# Building a binder for HupD, one edit at a time

The target is HupD, a bacterial protein linked to hydrogenase function; the sequence used here may be only one domain of it.

Target sequence: MITVLGIGNILLSDEGLGVRTVEELQRRYEFPENVKVLDGGTLGIDLLYHIEGTEKLLIIDAVLGGKKPGTFYKIKNENVKKYFKSKVSMHELGIQEVLALLEVLEKPIKEIVVLGLEPKSLEVSTELTPEIQEKIPLLVEEALSQLKEWGVEVKEKSHEQC

The binder is an 89-residue minibinder.

Starting design: MSEDEKDEEEEYEELKESLKKFLERLKEAAKGKDGSKDKEEYEELIRETMKFLLRNVYFILKNASEELKKLVKEIFSYVDIIRKKRKKR

Structure prediction before any mutation:
């Protein structure tokens, strides 16, 4: 079981870029049955229920790494724990707490990858900044590349209104 | 004994008591004494329980005795029972 999870608050401009990327993935592609693509911004307490049993987890998030806006990050496995330990959670029901609870339940996820961009703005807005919006296609491609590494084949959906 | 060690021991016992209270409420809900209660009331109990667990998860993990792990696992077992029952109408 493979899970792709977009997290972040779409009401705080670029903080929602993970959710926006998952929305784009869902809109453009069909995924096999062993792959879930989830908007974590709307799951709340159900997040744990949806990621339990996941073997490989791909998280898409705004990453505050102290670099220029739009900087791409890829964080793997052992570095994921370090990443979350040093970062401020940007969600009420943070993924870090869910992952910690899975450890208590003795059901840890085998492989975790975080993909993200450095945000430009975290102000109240329902829109990504133009700089981050232009980089969403990059984040989509990186997510698809990671899925391909995990043996996932996806098909692009036909567009009805293009 | 340092005051920090006494505070942690007190916090551990308060946490354990809170978990036992949630577990008892979940056990009652799972036994079906709820013919007059609606789905929203059961979801609120589950929501309160999960929020409590997530807010305290790092303390639980740090102090992960076999007793605490067992309590958390029992809570999830009863949550699962309740959700399965309430999906049937």
């Amino acid at each position: 079981m493979i899970t792709v999870l977009g997290i972040g608050n779409i009401l705080l401009s670029d903080e929602g870029l993970g959710v926006r990327t998952v929305e784009e993935l869902q809109r453009r592609y069909e995924f096999p049955e062993n792959v879930k693509v989830l908007d974590g911004g709307t799951l709340g307490i159900d997040l744990l229920y949806h990621i339990e049993g996941t073997e490989k987890l791909l998280i898409i998030d705004a990453v505050l790494g102290g670099k220029k806006p739009g900087t791409f990050y890829k964080i793997k496995n052992e570095n994921v724990k370090k990443y979350f330990k040093s970062k401020v959670s940007m969600h009420e029901l943070g993924i870090q707490e869910v992952l910690a609870l899975l450890e208590v339940l003795e059901k840890p996820i085998k492989e975790i990858v975080v993909l993200g961009l450095e945000p430009k703005s975290l102000e109240v807005s329902t829109e990504l900044t133009p700089e981050i919006q232009e980089k969403i296609p990059l984040l989509v491609e990186e997510a698809l590349s990671q899925l391909k590494e995990w043996g996932v084949e996806v098909k692009e959906k036909s567009h009805e209104q293009c | 004994m340092s005051e920090d060690e006494k505070d942690e021991e007190e916090e551990y016992e308060e946490l354990k008591e809170s978990l036992k209270k949630f577990l008892e409420r979940l056990k009652e809900a799972a036994k079906g004494k709820d013919g007059s209660k609606d789905k929203e009331e059961y979801e609120e109990l589950i929501r309160e329980t999960m929020k409590f667990l997530l807010r305290n998860v790092y303390f639980i993990l740090k102090n992960a005795s076999e007793e605490l792990k067992k309590l958390v696992k029992e809570i999830f077992s009863y949550v699962d029972i309740i959700r399965k029952k309430r999906k049937k109408r």

The starting design lays two of its helices, helix 2 and helix 3, against the target. On helix 2, binder residues L54, V57 and L61 line up along a target helix that includes E97, A100, L101 and V104. Nearer the start of helix 2, R47 and M50 rest on the target's I45. Helix 3 adds F76, which nestles among L48, L101 and L105, while the binder's lysines K69 and K73 pair with the target's E106, and R83 pairs with D46. So the target offers a greasy stripe with acidic residues around it.

Every structure here, and every gain, loss or tie, is a computational estimate, not a measurement. Each round alters the best design so far, called the current lead.

## Round 1: I46R

Binder residue I46 sits early in helix 2 and has no steady contact with the target. The edit I46->R swaps a greasy side chain for a long, positively charged one.

I46->R, binder against HupD: a predicted improvement on the current lead. R46 forms a salt bridge with the target's D46, and opposite charges are the likely reason. R83 loses its own bridge to D46, so the acid appears to change partners. The edit is carried forward.

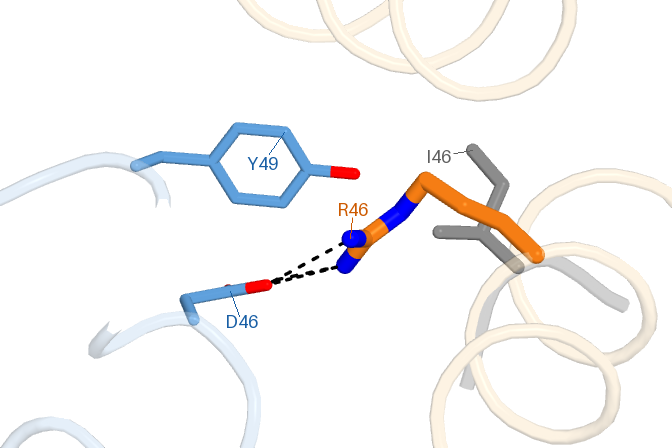
Close-up of I46->R near target residues D46 and Y49, with the old side chain in gray, the new one in orange and the target in blue. These views use one predicted model apiece and draw its polar contacts as dashes; only those that persist from model to model count as bonds in the text.

## Round 2: K51I/F76H/R83E

This round combines K51->I on helix 2 with F76->H and R83->E on helix 3. K51 leans on the target's I45, F76 packs among L48, Y49, E52 and L105, and R83 lies against Y49.

Here's the takeaway for K51I/F76H/R83E: predicted binding holds steady, and the current lead stays. I51 and E83 keep their neighbors. H76 touches less of the greasy surface but gains a hydrogen bond to E52, which may offset the loss.

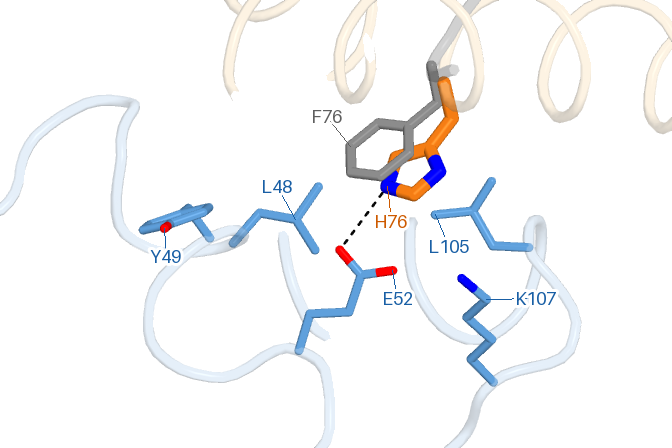
Close-up of F76->H near target residues L48, Y49, E52, L105 and K107.

## Round 3: R46M/V57Y/K73Q

Three edits again: R46->M and V57->Y on helix 2, and K73->Q on helix 3. R46 holds the salt bridge to D46, V57 packs against E97, A100 and L101, and K73 pairs with E106 while resting on L105.

Relative to the current lead, R46M/V57Y/K73Q is predicted to disfavor complex formation strongly, so it is dropped. The model no longer settles on a trustworthy pose, which leaves no new contacts to read. Two charged partners are lost and a bulky ring is added, and the round can't say which matters most.

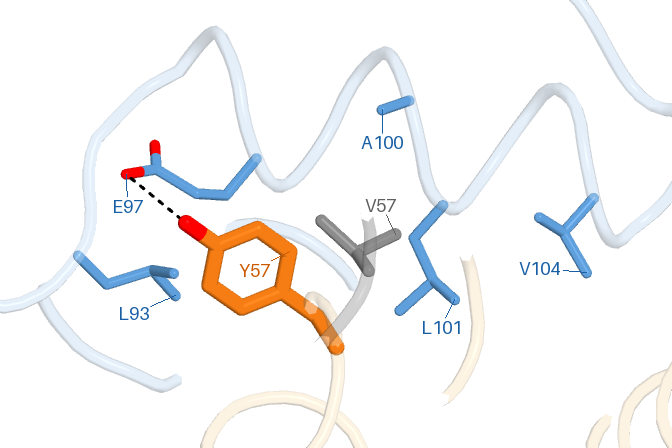
Close-up of V57->Y near target residues L93, E97, A100, L101 and V104.

## Round 4: V72Y

V72, on helix 3, packs against the target's V104. V72->Y puts a larger aromatic side chain there.

The model says V72->Y leaves the interface with HupD intact, no better and no worse, so the current lead is unchanged. Y72 still covers V104 and reaches L101 too. The extra contact brings no predicted benefit, and the contacts don't show why.

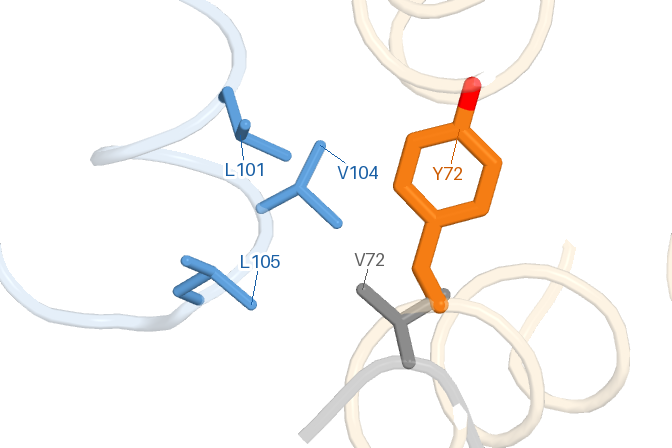
Close-up of V72->Y near target residues L101, V104 and L105.

## Round 5: R55V

R55, on helix 2, lies against the target's L93 and makes no charged contact with it. R55->V replaces it with a short, greasy side chain.

R55->V, binder against HupD: no predicted change from the current lead, which stays in place. V55 packs on L93 just as the arginine did. With a leucine as the only neighbor, the arginine's charge probably contributes little here.

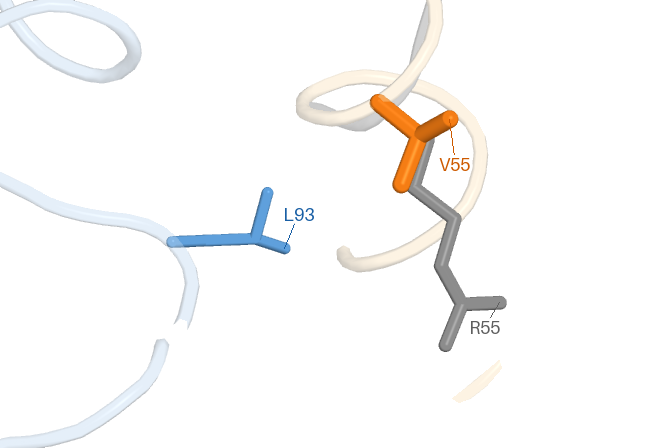
Close-up of R55->V near target residue L93.

## Round 6: M50Q/L54K

Both edits fall on helix 2: M50->Q and L54->K. M50 packs on I45, while L54 is surrounded by L93, E97, V98 and L101.

Here's the takeaway for M50Q/L54K: predicted binding deteriorates badly, and the current lead stands. The binder shifts its pose. Q50 gains a hydrogen bond to the backbone of I45, and K54 forms a salt bridge with E97, but K54 no longer packs on L93, V98 or L101. Putting a charge where a greasy side chain sat is a plausible cause, though the two edits can't be separated.

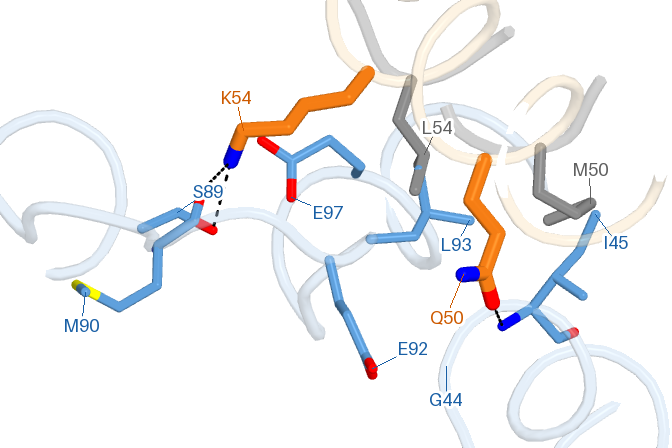
Close-up of L54->K and M50->Q, with the old binder laid onto the new pose, near target residues G44, I45, S89, M90, E92, L93 and E97.

## Round 7: R46Q/L54A/L61I

All three edits are on helix 2: R46->Q, L54->A and L61->I. R46 bridges to D46, L54 fills the space between L93, E97, V98 and L101, and L61 packs on E103 and V104.

Relative to the current lead, R46Q/L54A/L61I is predicted to disfavor the complex by a wide margin, and it goes no further. Q46 only grazes Y49, and A54 loses V98 and L101, while I61 still packs on V104. A lost charge pair and a smaller greasy side chain both fit the drop, but neither is isolated.

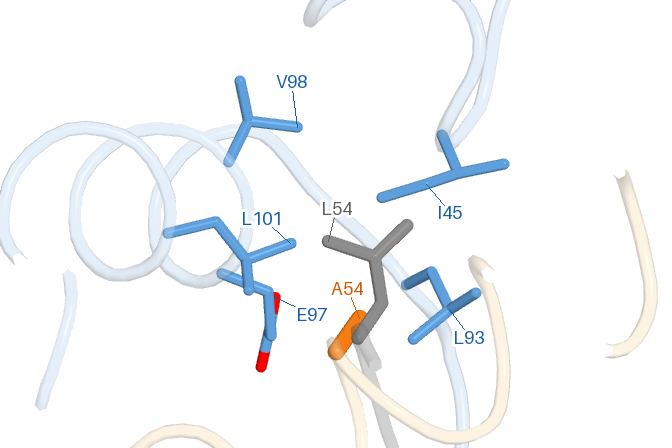
Close-up of L54->A near target residues I45, L93, E97, V98 and L101.

## Round 8: V57K

V57 sits mid-helix 2, against the target's E97, A100 and L101. V57->K is the only edit, trading a compact greasy residue for a long, charged one.

The model says V57->K weakens the interface with HupD severely, so the current lead is kept. Again there is no pose reliable enough to read contacts from. Since nothing else changed, the predicted loss belongs to this edit. Lysine is probably too long and too polar for a place beside A100 and L101, even with E97 nearby.

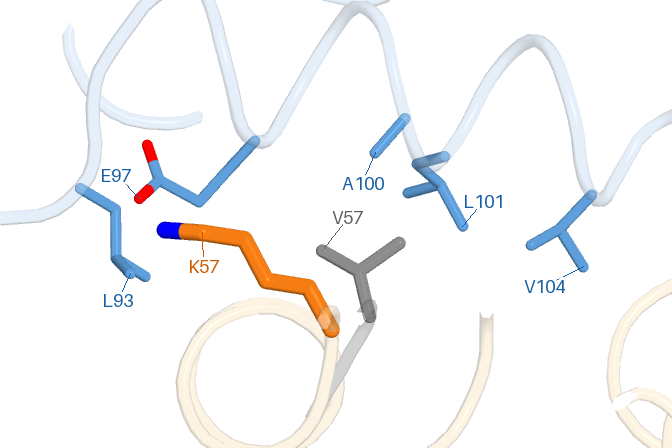
Close-up of V57->K, with the variant laid onto the earlier design's pose, near target residues L93, E97, A100, L101 and V104.

## Round 9: V72L/V79F/D80S

This round changes helix 3 at three places: V72->L, V79->F and D80->S. V72 packs on V104, while V79 and D80 make only light contact with Y49.

V72L/V79F/D80S, binder against HupD: a large predicted regression from the current lead, which remains. F79 packs more fully on Y49, but L72 has only loose contact with V104 and L105, and R46 loses its salt bridge to D46. That lost charge pair may contribute; the contacts don't say which edit is to blame.

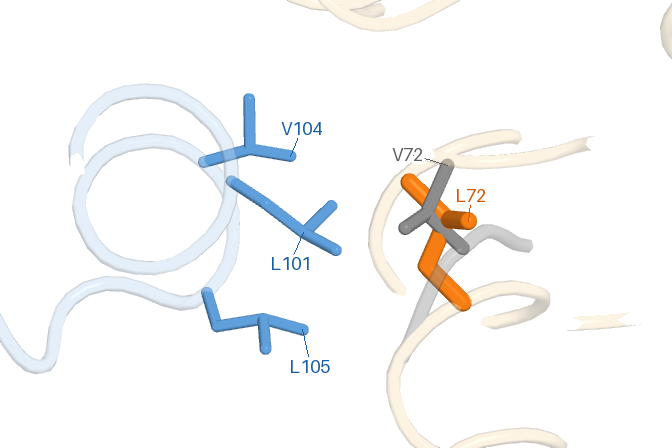
Close-up of V72->L near target residues L101, V104 and L105.

## Round 10: M50L/L61K

Two helix 2 edits: M50->L, where methionine packs on I45, and L61->K, where leucine packs on E103 and V104.

Here's the takeaway for M50L/L61K: predicted binding holds steady, and the lead doesn't change. L50 keeps I45 covered. K61 still packs on V104 and adds a salt bridge with E103, though it also comes near the target's K81, a like charge. Those opposing effects may roughly cancel.

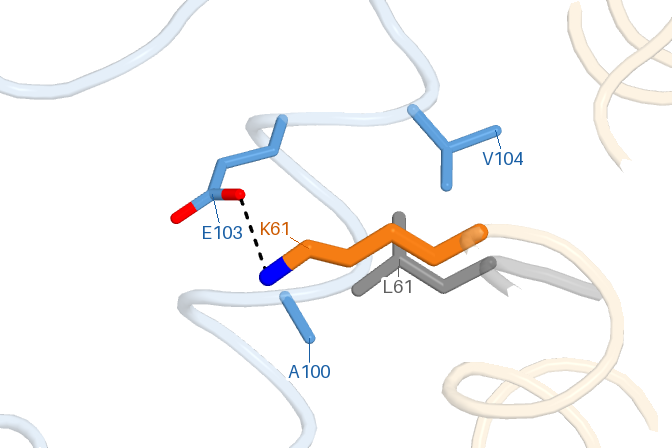
Close-up of L61->K near target residues A100, E103 and V104.

## Round 11: A64L/V79L/R83Y

A64->L lies in the loop after helix 2, where alanine has no steady contact. V79->L and R83->Y are on helix 3, where V79 grazes Y49 and R83 packs on it.

Relative to the current lead, A64L/V79L/R83Y seems to favor complex formation, by prediction, and all three edits are carried forward. Y83 packs on both D46 and Y49, while L64 and L79 touch the target only lightly. The added aromatic contact may help, but the gain belongs to the set.

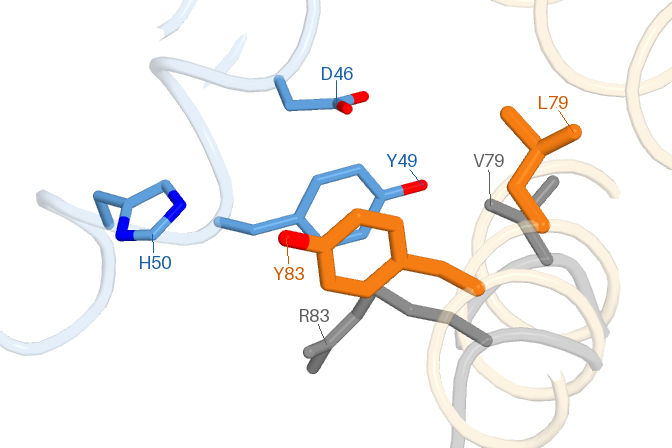
Close-up of R83->Y and V79->L near target residues D46, Y49 and H50.

## Round 12: M50L/K51R/R55V

Three helix 2 edits: M50->L, K51->R and R55->V. M50 packs on I45 and Y49, K51 on I45, and R55 brushes L93.

The model says M50L/K51R/R55V leaves the interface with HupD intact, and the current lead holds. L50 and R51 keep the old contacts, and V55 sits more firmly on L93. Each swap preserves what its position was doing, which fits a tie.

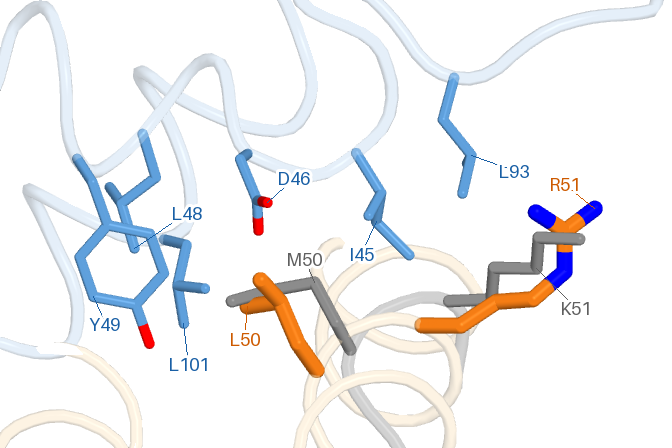
Close-up of M50->L and K51->R near target residues I45, D46, L48, Y49, L93 and L101.

## Round 13: K51R

Here K51->R is tried alone. K51, on helix 2, packs on the target's I45.

K51->R, binder against HupD: no predicted change from the current lead, which stays. R51 has only slight contact with I45 and L93. Both side chains are long and positively charged, so a similar result is unsurprising.

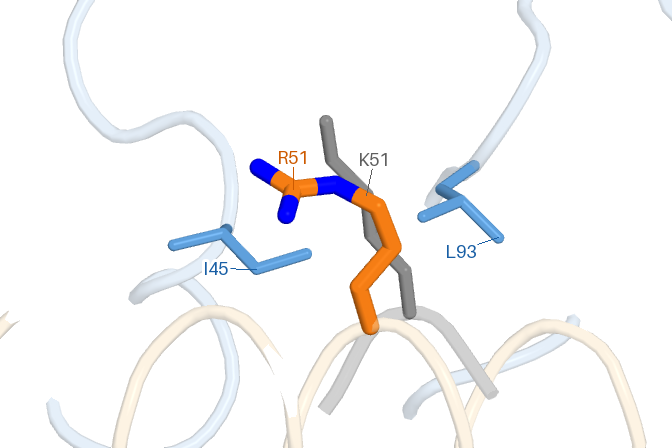
Close-up of K51->R near target residues I45 and L93.

## Round 14: L79I

L79, on helix 3, lightly touches the target's Y49. L79->I changes the shape of the side chain but keeps it greasy.

Here's the takeaway for L79->I: predicted binding is level, and L79 stays in the lead. I79 makes the same light contact, as its similar size and greasiness would suggest.

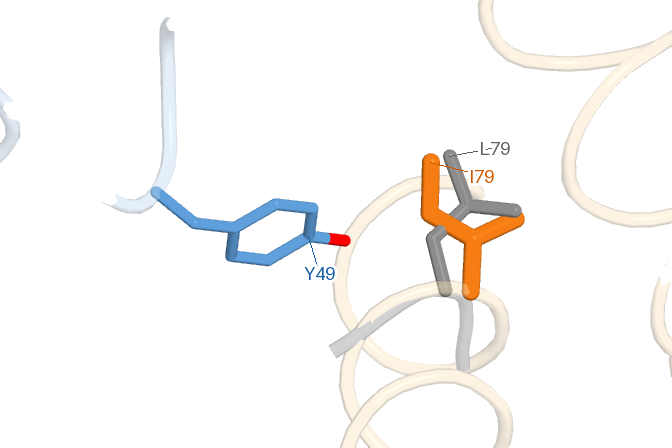
Close-up of L79->I near target residue Y49.

## Round 15: Y58F/Y83R

Y58->F is on helix 2, where tyrosine packs on Q96, E97 and A100 and hydrogen-bonds to the backbone of Q96. Y83->R, on helix 3, replaces a ring that packs on D46 and Y49.

Relative to the current lead, Y58F/Y83R is predicted to leave complex formation unaffected, so neither edit is adopted. F58 loses the hydrogen bond but keeps all the packing, and R83 still covers Y49. The retained packing may be enough.

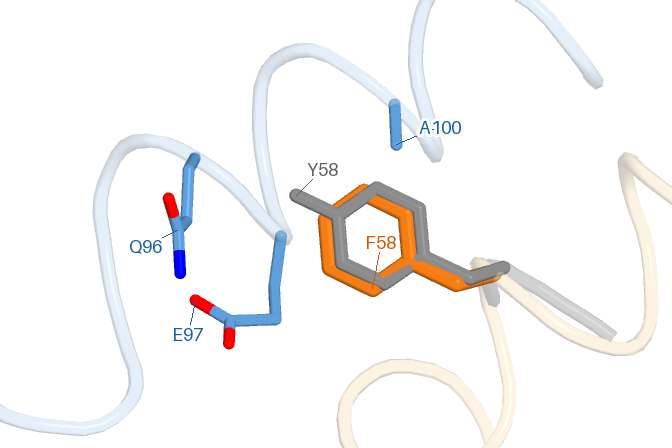
Close-up of Y58->F near target residues Q96, E97 and A100.

## Round 16: F76Y/D80K

Both edits are on helix 3. F76->Y adds a hydroxyl to a ring packed among L48, Y49, E52 and L105. D80->K reverses a charge that sits close to the target's E52, also negative.

The model says F76Y/D80K strengthens the interface with HupD, and both edits join the lead. Y76 keeps its packing and gains a hydrogen bond to E52. K80 forms a salt bridge with E52, though it also comes near K107, a like charge. Better partners for E52 are the likely reason, with the credit shared.

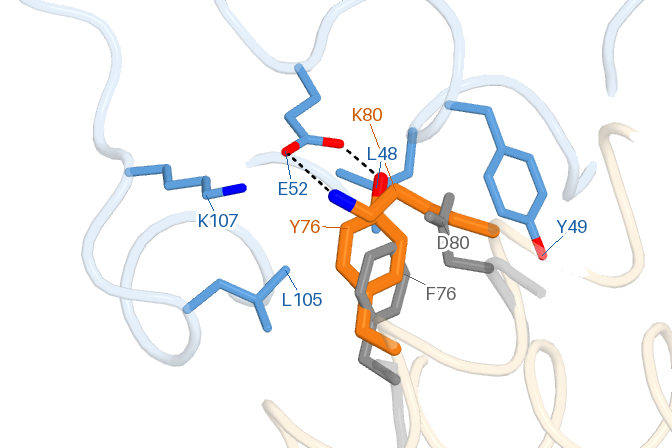
Close-up of F76->Y and D80->K near target residues L48, Y49, E52, L105 and K107.

## Round 17: Y58N/L61A

Two helix 2 edits cut side chains down. Y58->N replaces a ring that packs on Q96, E97 and A100 and hydrogen-bonds to Q96. L61->A shortens a leucine packed on A100 and V104.

Y58N/L61A, binder against HupD: no predicted change from the current lead, which stays as it is. N58 and A61 keep only faint contact with A100 and V104. Much packing disappears without a predicted cost, and the contacts don't explain why.

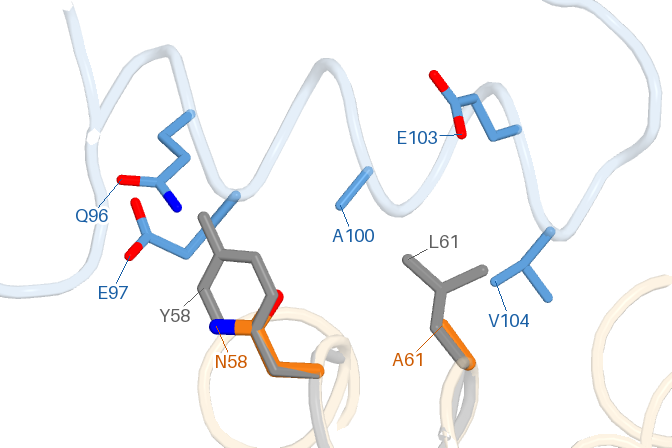
Close-up of Y58->N and L61->A near target residues Q96, E97, A100, E103 and V104.

## The final design

The best design overall is the lead from round 16. It carries I46->R, A64->L, V79->L, R83->Y, F76->Y and D80->K, and is predicted to bind far better than the starting design.

Final design: MSEDEKDEEEEYEELKESLKKFLERLKEAAKGKDGSKDKEEYEELRRETMKFLLRNVYFILKNLSEELKKLVKEIYSYLKIIYKKRKKR

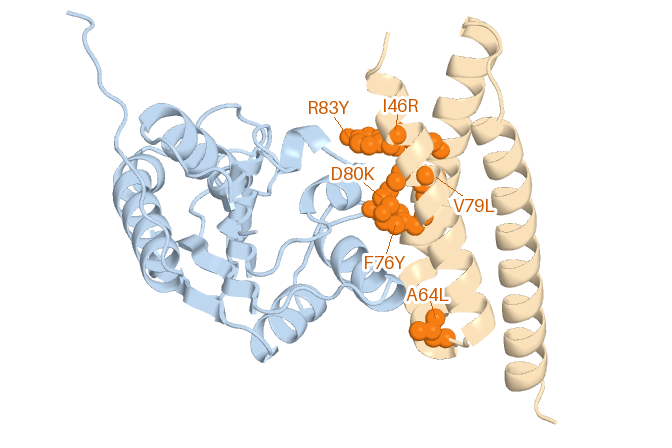
The whole final complex, with the target in pale blue, the binder in pale orange and the side chains that differ from the start as orange spheres.

## What this target wants from a binder

The predictions favor a greasy core on helix 2 with well-placed charges around it. V57 gives the clearest warning: keep it small and greasy beside A100 and L101, because lysine alone there is predicted to be very costly. L54 probably needs to stay large and greasy among L93, V98 and L101; lysine and alanine both appear in sharply worse designs, though always with other edits.

Charge matters at the rim. A positive residue at binder position 46 suits the target's D46, and arginine earned its gain alone. Near E52, the predictions favor Y76 and K80 together over phenylalanine and an acid. K69 and K73 both pair with E106 and seem worth keeping, though neither was tested alone.

Other positions are more forgiving. Position 50 accepts methionine or leucine, 51 lysine or arginine, and 55 arginine or valine. At 72, tyrosine does as well as valine, and at 79, isoleucine matches leucine. Positions 58 and 61 tolerate several changes, even smaller side chains. Y83 arrived with a winning set, yet returning it to arginine alongside Y58->F cost nothing, so its own value is uncertain.

What to avoid, then, is charge or bulk at position 57, loss of the greasy side chain at 54, and negative charge facing the target's acids.